Side-chain replacements in a nanobody against a YtkA-like domain

The target was a YtkA-like domain-containing protein: MSDRTLMLTLAVATSLVGCSAEEARPMPEPQAVTSQAGGFHVQWQPSVAPLPLNESFDATLWLKTSADGTPIEGARLSIDCRMPAHRHGMLQEVEVTDEGQGRYRVLGLLCHMVGHWVLHVDLTRGAVTERAQFDLIVE

The starting nanobody, numbered sequentially rather than by an antibody scheme, was: EVQLVESGGGLVQPGGSLRLSCAASGGDFGIKAMGWFRQAPGKEREFVAAIITIIGRTAYADSVKGRFTISADNSKNTAYLQMNSLKPEDTAVYYCAKFSEYEDPDWGQGTLVTVSS

Computed backbone of the complex, before any changes:
Amino acid sequence: MSDRTLMLTLAVATSLVGCSAEEARPMPEPQAVTSQAGGFHVQWQPSVAPLPLNESFDATLWLKTSADGTPIEGARLSIDCRMPAHRHGMLQEVEVTDEGQGRYRVLGLLCHMVGHWVLHVDLTRGAVTERAQFDLIVE
Amino acid sequence: EVQLVESGGGLVQPGGSLRLSCAASGGDFGIKAMGWFRQAPGKEREFVAAIITIIGRTAYADSVKGRFTISADNSKNTAYLQMNSLKPEDTAVYYCAKFSEYEDPDWGQGTLVTVSS
């Protein structure tokens, strides 16, 4: 008498738990420039678009050497936003955090008037300061 | 070095229209922003409109929103200000400005706009 072995197959139901993206804020498209003397390349991305009038916002910068594209870490940065036509800048200081791999977080940008602004990104290496700048519009 | 040539000012009745032009020559042809400002007698120069010419981003003073339109023709290095529904309060000398990388703006000589019946 041949015994029939009933093989019970335990079906393990694998439930896929979807993880939704935590941050749903729209990200504006980054802009990039080469510094005025050509020494570094900077990409800038504000946290919101359009830029808010008289409301604090943040931004991310990516710095790299123009010669070979090496990320610039540990940079001494000065960040300011100015209105050239009115000869005044922001009414508050920004905070800059080095996030590694040439990425920098800039907190507390503030443009208090409608119009044209210029973002100054000043990189100091030794005794030399070199500027990159972006034209901005605040609506 | 940079020269700004403004045109299109004149006398117009309330509710009329004018189109100002500002042609830029010389200087840097990289990314640039251009704008219009105005100054009425006895008043400080005030912002009217600005454009970042490469991306077409614009801003307007509240007093002109919906009536004035700034535009640019990058192939001609020229900015325009279309002024509709003109009011006596728009009477001023209108100045074109060109914004460069490091320097103070370059200013035109101005063109007079008079809105009067």
């Amino acid at each position: 008498m041949s015994d029939r072995t009933l093989m019970l197959t335990l079906a393990v139901a694998t439930s896929l738990v979807g993880c939704s993206a935590e941050e749903a804020r729209p990200m504006p498209e980054p802009q990039a420039v080469t510094s005025q003397a050509g020494g570094f390349h900077v990409q800038w991305q504000p946290s919101v678009a359009p830029l808010p009038l008289n409301e604090s916002f943040d931004a991310t910068l990516w710095l790299k050497t123009s010669a070979d594209g090496t990320p610039i870490e540990g940079a001494r940065l000065s960040i300011d936003c100015r209105m050239p036509a009115h000869r005044h800048g922001m009414l508050q200081e920004v905070e800059v955090t080095d996030e590694g791999q040439g990425r920098y977080r800039v907190l507390g940008l503030l443009c208090h008037m409608v119009g044209h602004w210029v973002l100054h990104v000043d990189l100091t290496r030794g005794a030399v300061t070199e500027r990159a700048q972006f034209d901005l519009i605040v609506e | 070095e940079v020269q700004l040539v403004e045109s299109g000012g004149g006398l117009v009745q309330p509710g009329g229209s004018l189109r100002l032009s500002c042609a830029a020559s010389g200087g840097d042809f990289g990314i640039k922003a251009m704008g219009w400002f105005r100054q009425a007698p006895g008043k400080e120069r005030e912002f009217v409109a600005a454009i970042i010419t490469i991306i077409g981003r614009t801003a307007y003073a509240d007093s002109v929103k919906g009536r004035f339109t700034i535009s640019a023709d990058n192939s001609k290095n020229t900015a325009y200000l279309q002024m509709n529904s003109l009011k006596p309060e728009d009477t001023a000398v209108y100045y074109c400005a060109k914004f460069s990388e490091y320097e103070d703006p370059d200013w035109g000589q101005g063109t007079l706009v008079t809105v009067s019946s």

All structures and binding outcomes described here were predicted by a computational model, not measured.

The first mutant, Phe99→Trp + Ser100→Tyr in CDR3, was predicted to be a weaker binder than the starting design. Phe99 had rested against the target's Pro84, Ala85 and His116, while the backbone of Ser100 hydrogen-bonded to target Gln133. The mutant could not be placed reliably on the target. The larger side chains may have crowded this patch, though either could have been responsible.

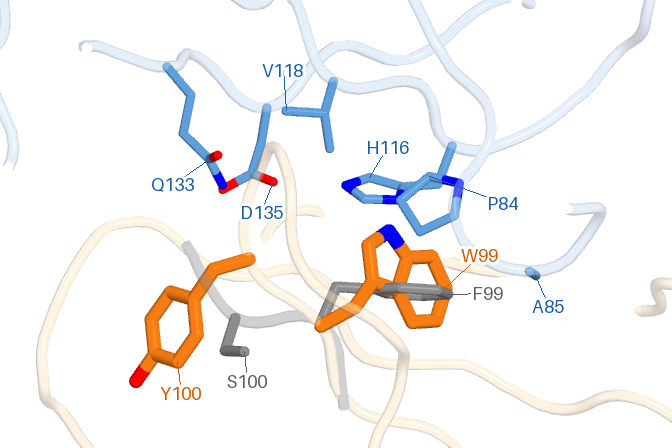
Phe99→Trp + Ser100→Tyr overlaid on the earlier pose, with old side chains in gray, new ones in orange and target residues, including Pro84, His116 and Gln133, in blue. Throughout, dashed lines are the polar contacts of just the one model drawn; the text goes by what most predictions agree on, which may be fewer bonds.

Ile52→Thr, in CDR2, was predicted to be harmful relative to the parent sequence, meaning the best design so far. Isoleucine had lain along the target strand formed by Asp135, Leu136 and Ile137, and with threonine no convincing binding mode emerged. Threonine is also branched but is smaller and more polar, which suggested that hydrophobic coverage of this strand mattered.

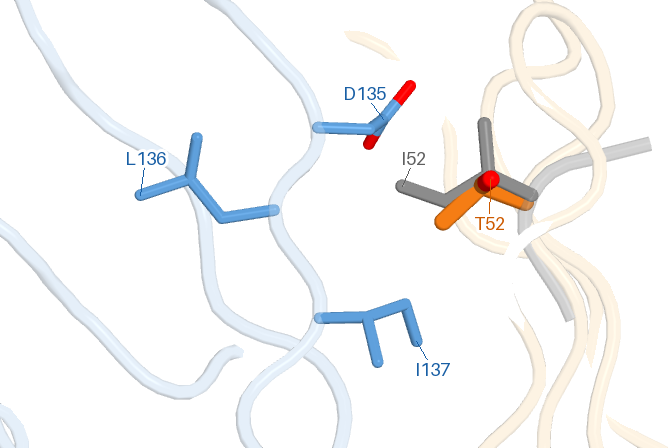
Ile52→Thr overlaid on the earlier pose, beside target Asp135, Leu136 and Ile137.

Ala33→Ser + Ile52→Tyr was also expected to weaken binding. Ala33, in CDR1, had touched target Asp135 on the strand covered by the binder's Ile52. The mutant's position was uncertain, but an added hydroxyl or a bulky ring could have spoiled a close fit.

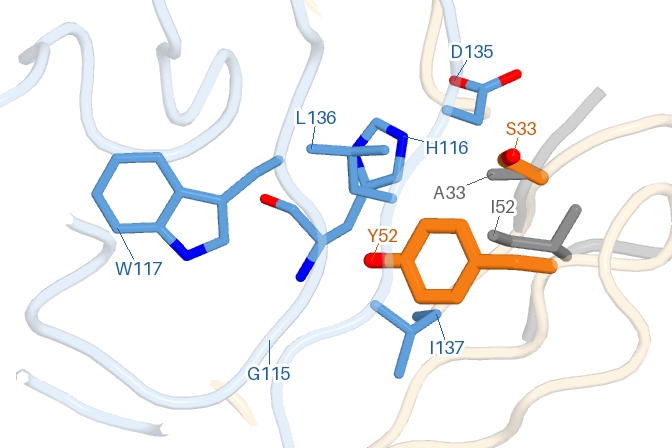
Ala33→Ser + Ile52→Tyr superimposed on the earlier pose, near target His116, Asp135 and Ile137.

The modelled interface deteriorated with Ala50→Tyr + Tyr102→Met. Ala50 in CDR2 had only grazed the target's His116 and Ile137, while Tyr102 in CDR3 had leaned on target Gln36. No dependable complex was obtained, perhaps because a tyrosine needed more room than position 50 offered.

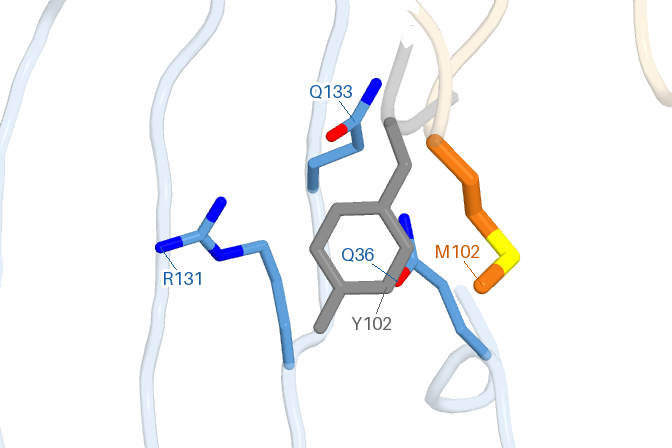
Tyr102→Met overlaid on the earlier pose, near target Gln36, Arg131 and Gln133.

On its own, Tyr102→Glu was predicted to be deleterious. It exchanged the ring that had met target Gln36 for a carboxylate, and the binding orientation became unclear. One possible reason was excess negative charge in an already acidic CDR3.

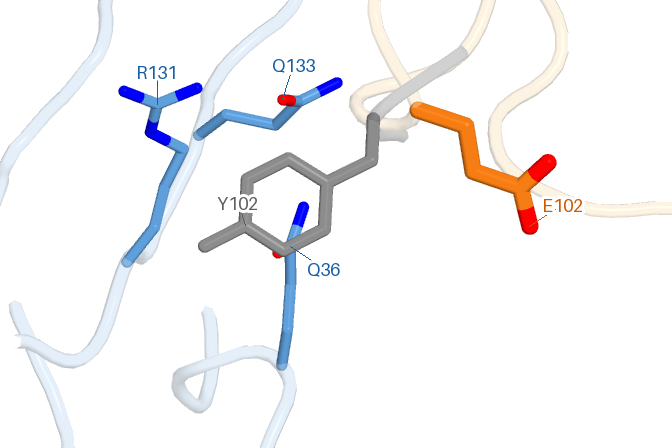
Tyr102→Glu superimposed on the earlier pose, with target Gln36, Arg131 and Gln133.

Thr58→Tyr, in CDR2, gave a mutant expected to bind more weakly. Threonine had made only glancing contact with the target's Ile137 and Glu139, yet tyrosine left the nanobody without a well-defined placement. The ring may have been too large for this edge of the site.

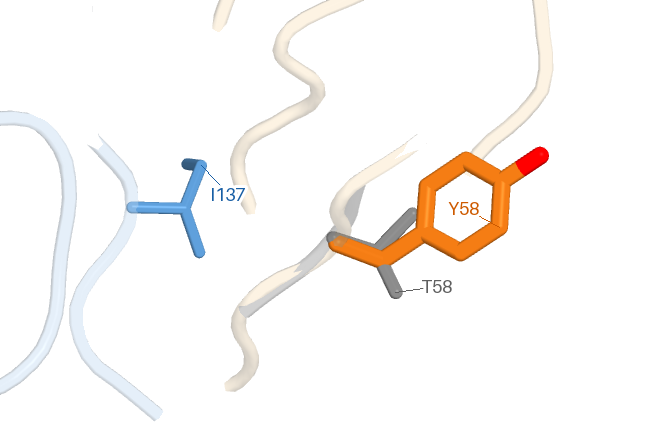
Thr58→Tyr overlaid on the earlier pose, beside target Ile137.

Thr58→Ala + Asp104→Tyr was predicted to be beneficial, and this mutant became the parent sequence. Ala58 brushed the target's Ile137 and Glu139 much as threonine had. In CDR3, the salt bridge from Asp104 to target Arg87 gave way to tyrosine packing against the same arginine, while the binder's Tyr102 lost its contact with target Gln36. Aromatic rings often pair well with arginine's flat, charged end, which could explain the gain, although neither replacement was tested alone.

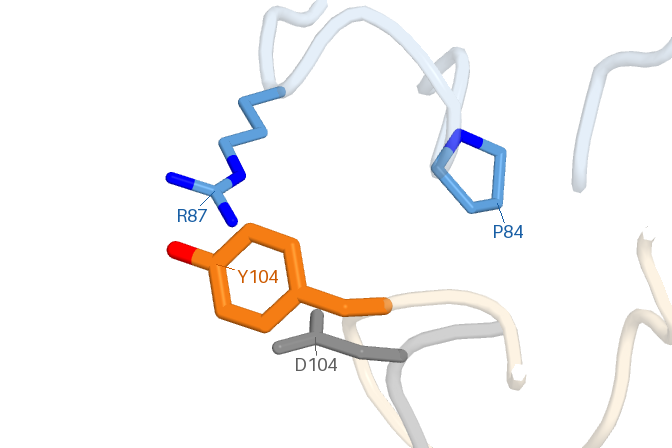
Asp104→Tyr beside target Pro84 and Arg87.

With Ala50→Leu + Tyr104→Gly, the modelled interface deteriorated sharply, and no reliable arrangement remained. Leucine added bulk where alanine had just reached the target's His116 and Ile137, and glycine removed the ring that had lain against target Arg87. Crowding, lost packing or both could have contributed.

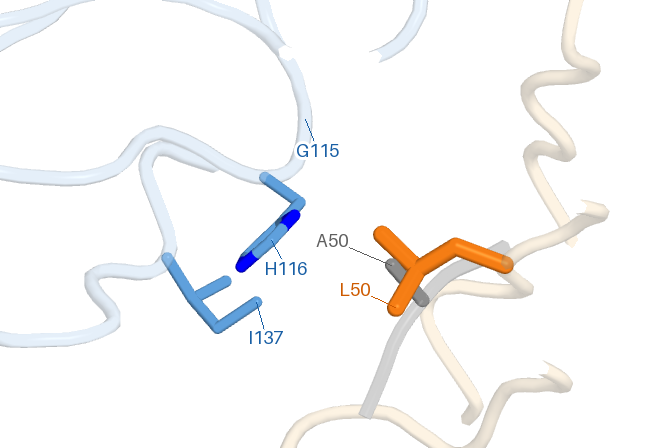
Ala50→Leu near target Gly115, His116 and Ile137.

Tyr102→Gly was predicted to be helpful and was carried forward. In the parent sequence this tyrosine no longer had a consistent partner, and glycine only skimmed target Gln133. Nearby, however, the backbone of the binder's Ser100 regained its hydrogen bond to that glutamine, while the binder's Ala33 lost contact with target Asp135. Glycine allows unusual backbone angles, so it may have let CDR3 settle in a way that glutamate had not.

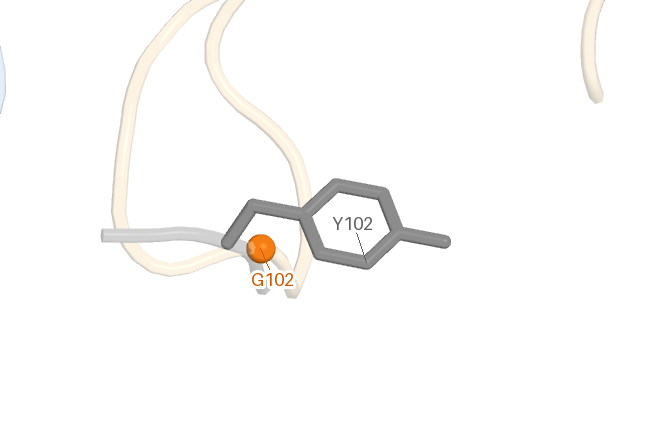
Tyr102→Gly, with no target residue close enough to be drawn.

The Lys32→Gln + Ala33→Leu mutant was expected to be a much weaker binder. These CDR1 residues had sat side by side, with Lys32 at the fringe of target Asp135 and Ala33 now against target His116. The new complex was too uncertain to interpret, but losing a positive charge near an aspartate and enlarging a small contact residue were both plausible costs.

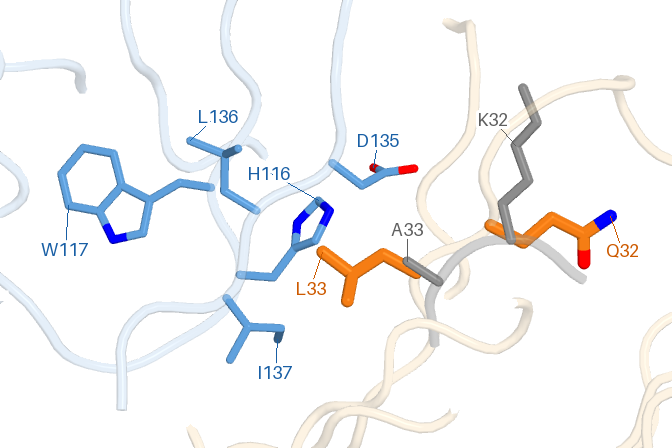
Lys32→Gln + Ala33→Leu overlaid on the earlier pose, near target His116, Asp135 and Ile137.

Glu101→Thr + Tyr104→Thr, both in CDR3, was predicted to be harmful. Glu101 had packed against target Gln36 and hydrogen-bonded to it through the backbone, whereas Thr101 kept only the packing. Thr104 lost the tyrosine's contact with target Arg87, probably for lack of reach. The binder's Ala33 returned to target Asp135, but that did not compensate.

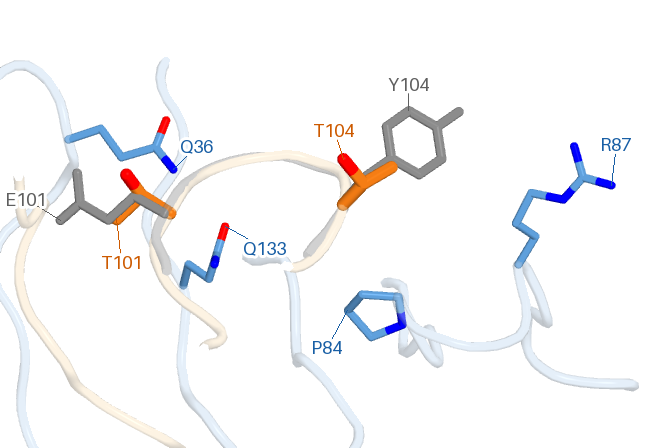
Glu101→Thr + Tyr104→Thr with target Gln36, Pro84, Arg87 and Gln133.

Ala50→Glu + Glu101→Ala was predicted to be strongly deleterious, and the nanobody had no clear position on the target. A longer, charged side chain may have fitted poorly where Ala50 had approached the target's His116 and Ile137. Alanine at 101 also removed most of the side chain that had met target Gln36, so the two effects could not be separated.

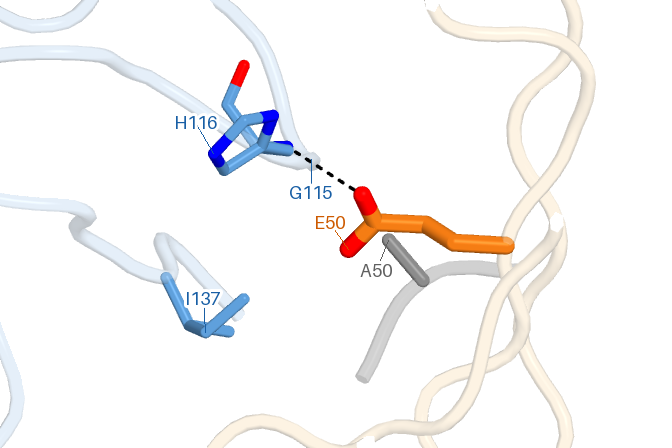
Ala50→Glu near target Gly115, His116 and Ile137.

After Lys32→Arg + Ile51→Gln, the modelled interface deteriorated. Where lysine had hardly reached target Asp135, arginine packed against it, formed a salt bridge and also hydrogen-bonded to target Gln133. But Gln51 in CDR2 lost isoleucine's faint contact with target Ile137, and the backbone bonds from the binder's Ser100 and Glu101 to the target's Gln133 and Gln36 disappeared. The attractive new contacts apparently did not make up for those lost.

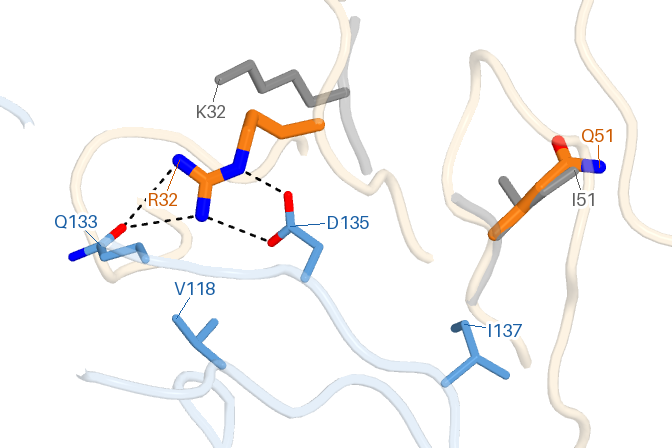
Lys32→Arg + Ile51→Gln with target Val118, Gln133, Asp135 and Ile137.

The single replacement Glu101→Asn was expected to yield a weaker binder. Glutamate's packing and backbone bond with target Gln36 dwindled to light contact with the target's Gln36 and Gln133, and the binder's Ser100 lost its backbone bond as well. The longer side chain may have helped hold this stretch of CDR3 in place.

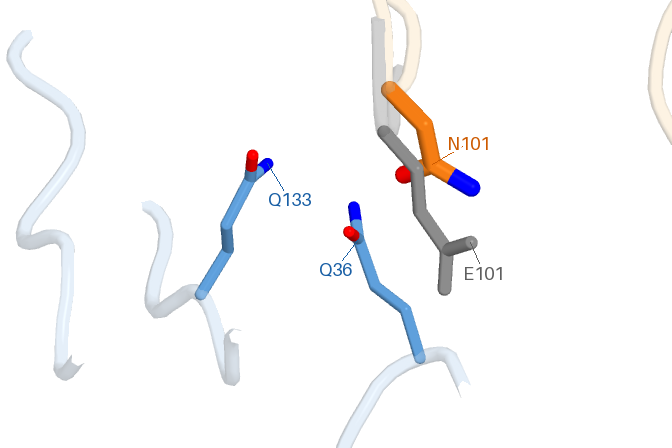
Glu101→Asn beside target Gln36 and Gln133.

Ile51→Leu + Ala59→Lys, in CDR2, was predicted to be very harmful. Ile51 had been marginal to target Ile137, whereas Ala59 had sat directly against the target's Ile137 and Glu139. Lysine could in principle pair with that glutamate, but no trustworthy complex emerged. It may have been too long for the space, though leucine could also have disturbed the loop.

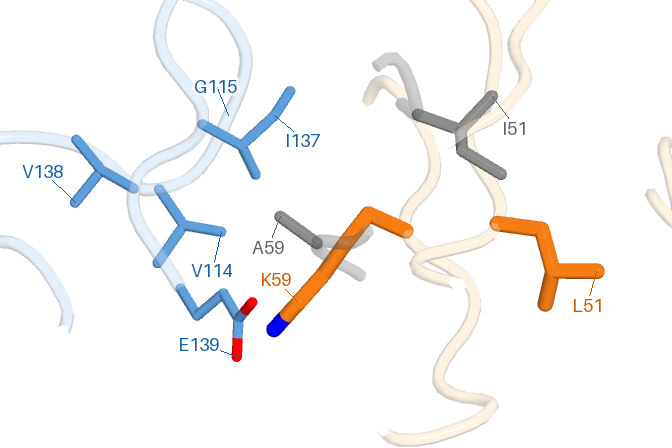
Ile51→Leu + Ala59→Lys near target Val114, Ile137 and Glu139.

Much weaker binding was predicted for Ile52→Lys + Arg57→Leu. Ile52 had covered the target strand from Asp135 to Ile137, while Arg57, also in CDR2, had lain on target Ile137 and formed a salt bridge with target Glu139. The mutant's orientation was unresolved, plausibly because it put a charge into a hydrophobic contact while removing one that had a partner.

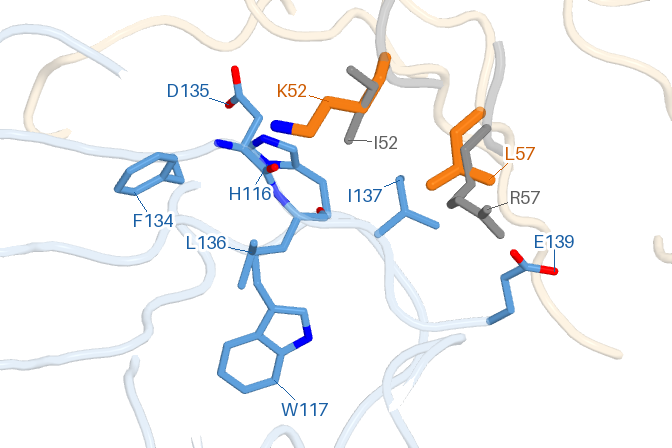
Ile52→Lys + Arg57→Leu superimposed on the earlier pose, near target Asp135, Leu136, Ile137 and Glu139.

With Phe29→Ile + Ile55→Gln, the modelled interface improved, and both replacements joined the parent sequence. Position 29 in CDR1 had no lasting contact before or after. In CDR2, Ile55 had also lacked a partner, but glutamine formed a hydrogen bond to target Gln31. That bond was the most visible explanation, although an indirect effect of Ile29 remained possible.

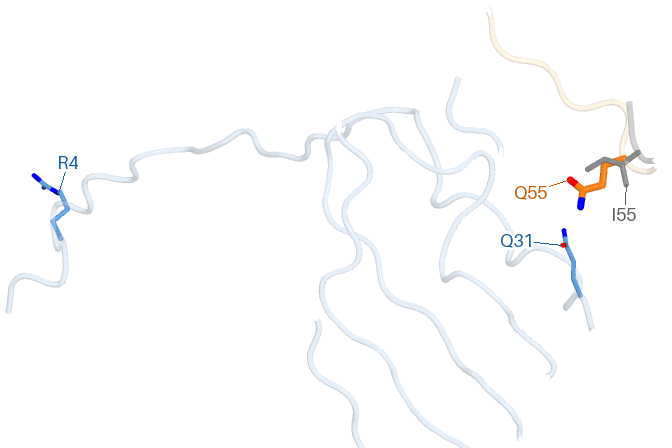
Ile55→Gln with target Arg4 and Gln31.

Glu101→Asn, tried again in this new parent sequence, was predicted to be strongly deleterious. Asparagine lost glutamate's hold on target Gln36 and found no stable substitute. The binder's Phe99, Ser100 and Tyr104 also lost their respective contacts with the target's Ala85, Gln133 and Arg87. New contacts ran from the binder's Ile52, Gln55 and Phe99 to the target's His116, Asp135 backbone and Val118, respectively, suggesting that the nanobody had shifted into a poorer fit.

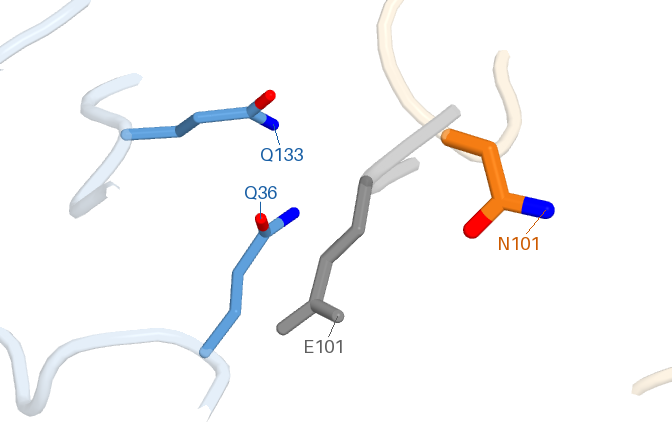
Glu101→Asn shown with target Gln36 and Gln133.

The best design overall carried Phe29→Ile + Ile55→Gln + Thr58→Ala + Tyr102→Gly + Asp104→Tyr. It was expected to be a much stronger binder than the starting nanobody, although its interface was predicted with only moderate confidence.

Its sequence was: EVQLVESGGGLVQPGGSLRLSCAASGGDIGIKAMGWFRQAPGKEREFVAAIITIQGRAAYADSVKGRFTISADNSKNTAYLQMNSLKPEDTAVYYCAKFSEGEYPDWGQGTLVTVSS

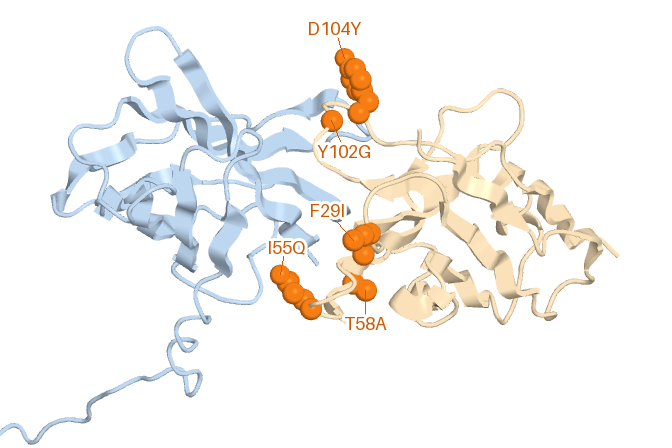
The whole final complex, with the target in pale blue, the binder in pale orange and side chains that differ from the start as orange spheres.

The predictions favored a binder that covered two patches with largely hydrophobic side chains. The target's Pro84 and Ala85 were met by the binder's Phe99 and Pro105, with framework Phe37 and Trp107 also against that alanine. The target stretch from Asp135 to Glu139 was met by the binder's Ala33, Ile52, Arg57 and Ala59, while framework Phe47 lay on the neighboring target residues Val114 and Gly115. Isoleucine was preferred at 52, and small residues appeared to suit 33, 50, 58 and 59, though most of that evidence came from paired replacements and the framework contacts were never varied.

Around those patches, the predictions favored glutamate at binder position 101 and glycine at 102, with the CDR3 backbone bonded to the target's Gln36 and Gln133. They also supported, less directly, tyrosine at 104 against target Arg87 and glutamine at 55 within reach of target Gln31. They argued against adding bulk or charge at the small positions, putting polar residues at 52, and gaining new contacts at the expense of the CDR3 backbone hydrogen bonds.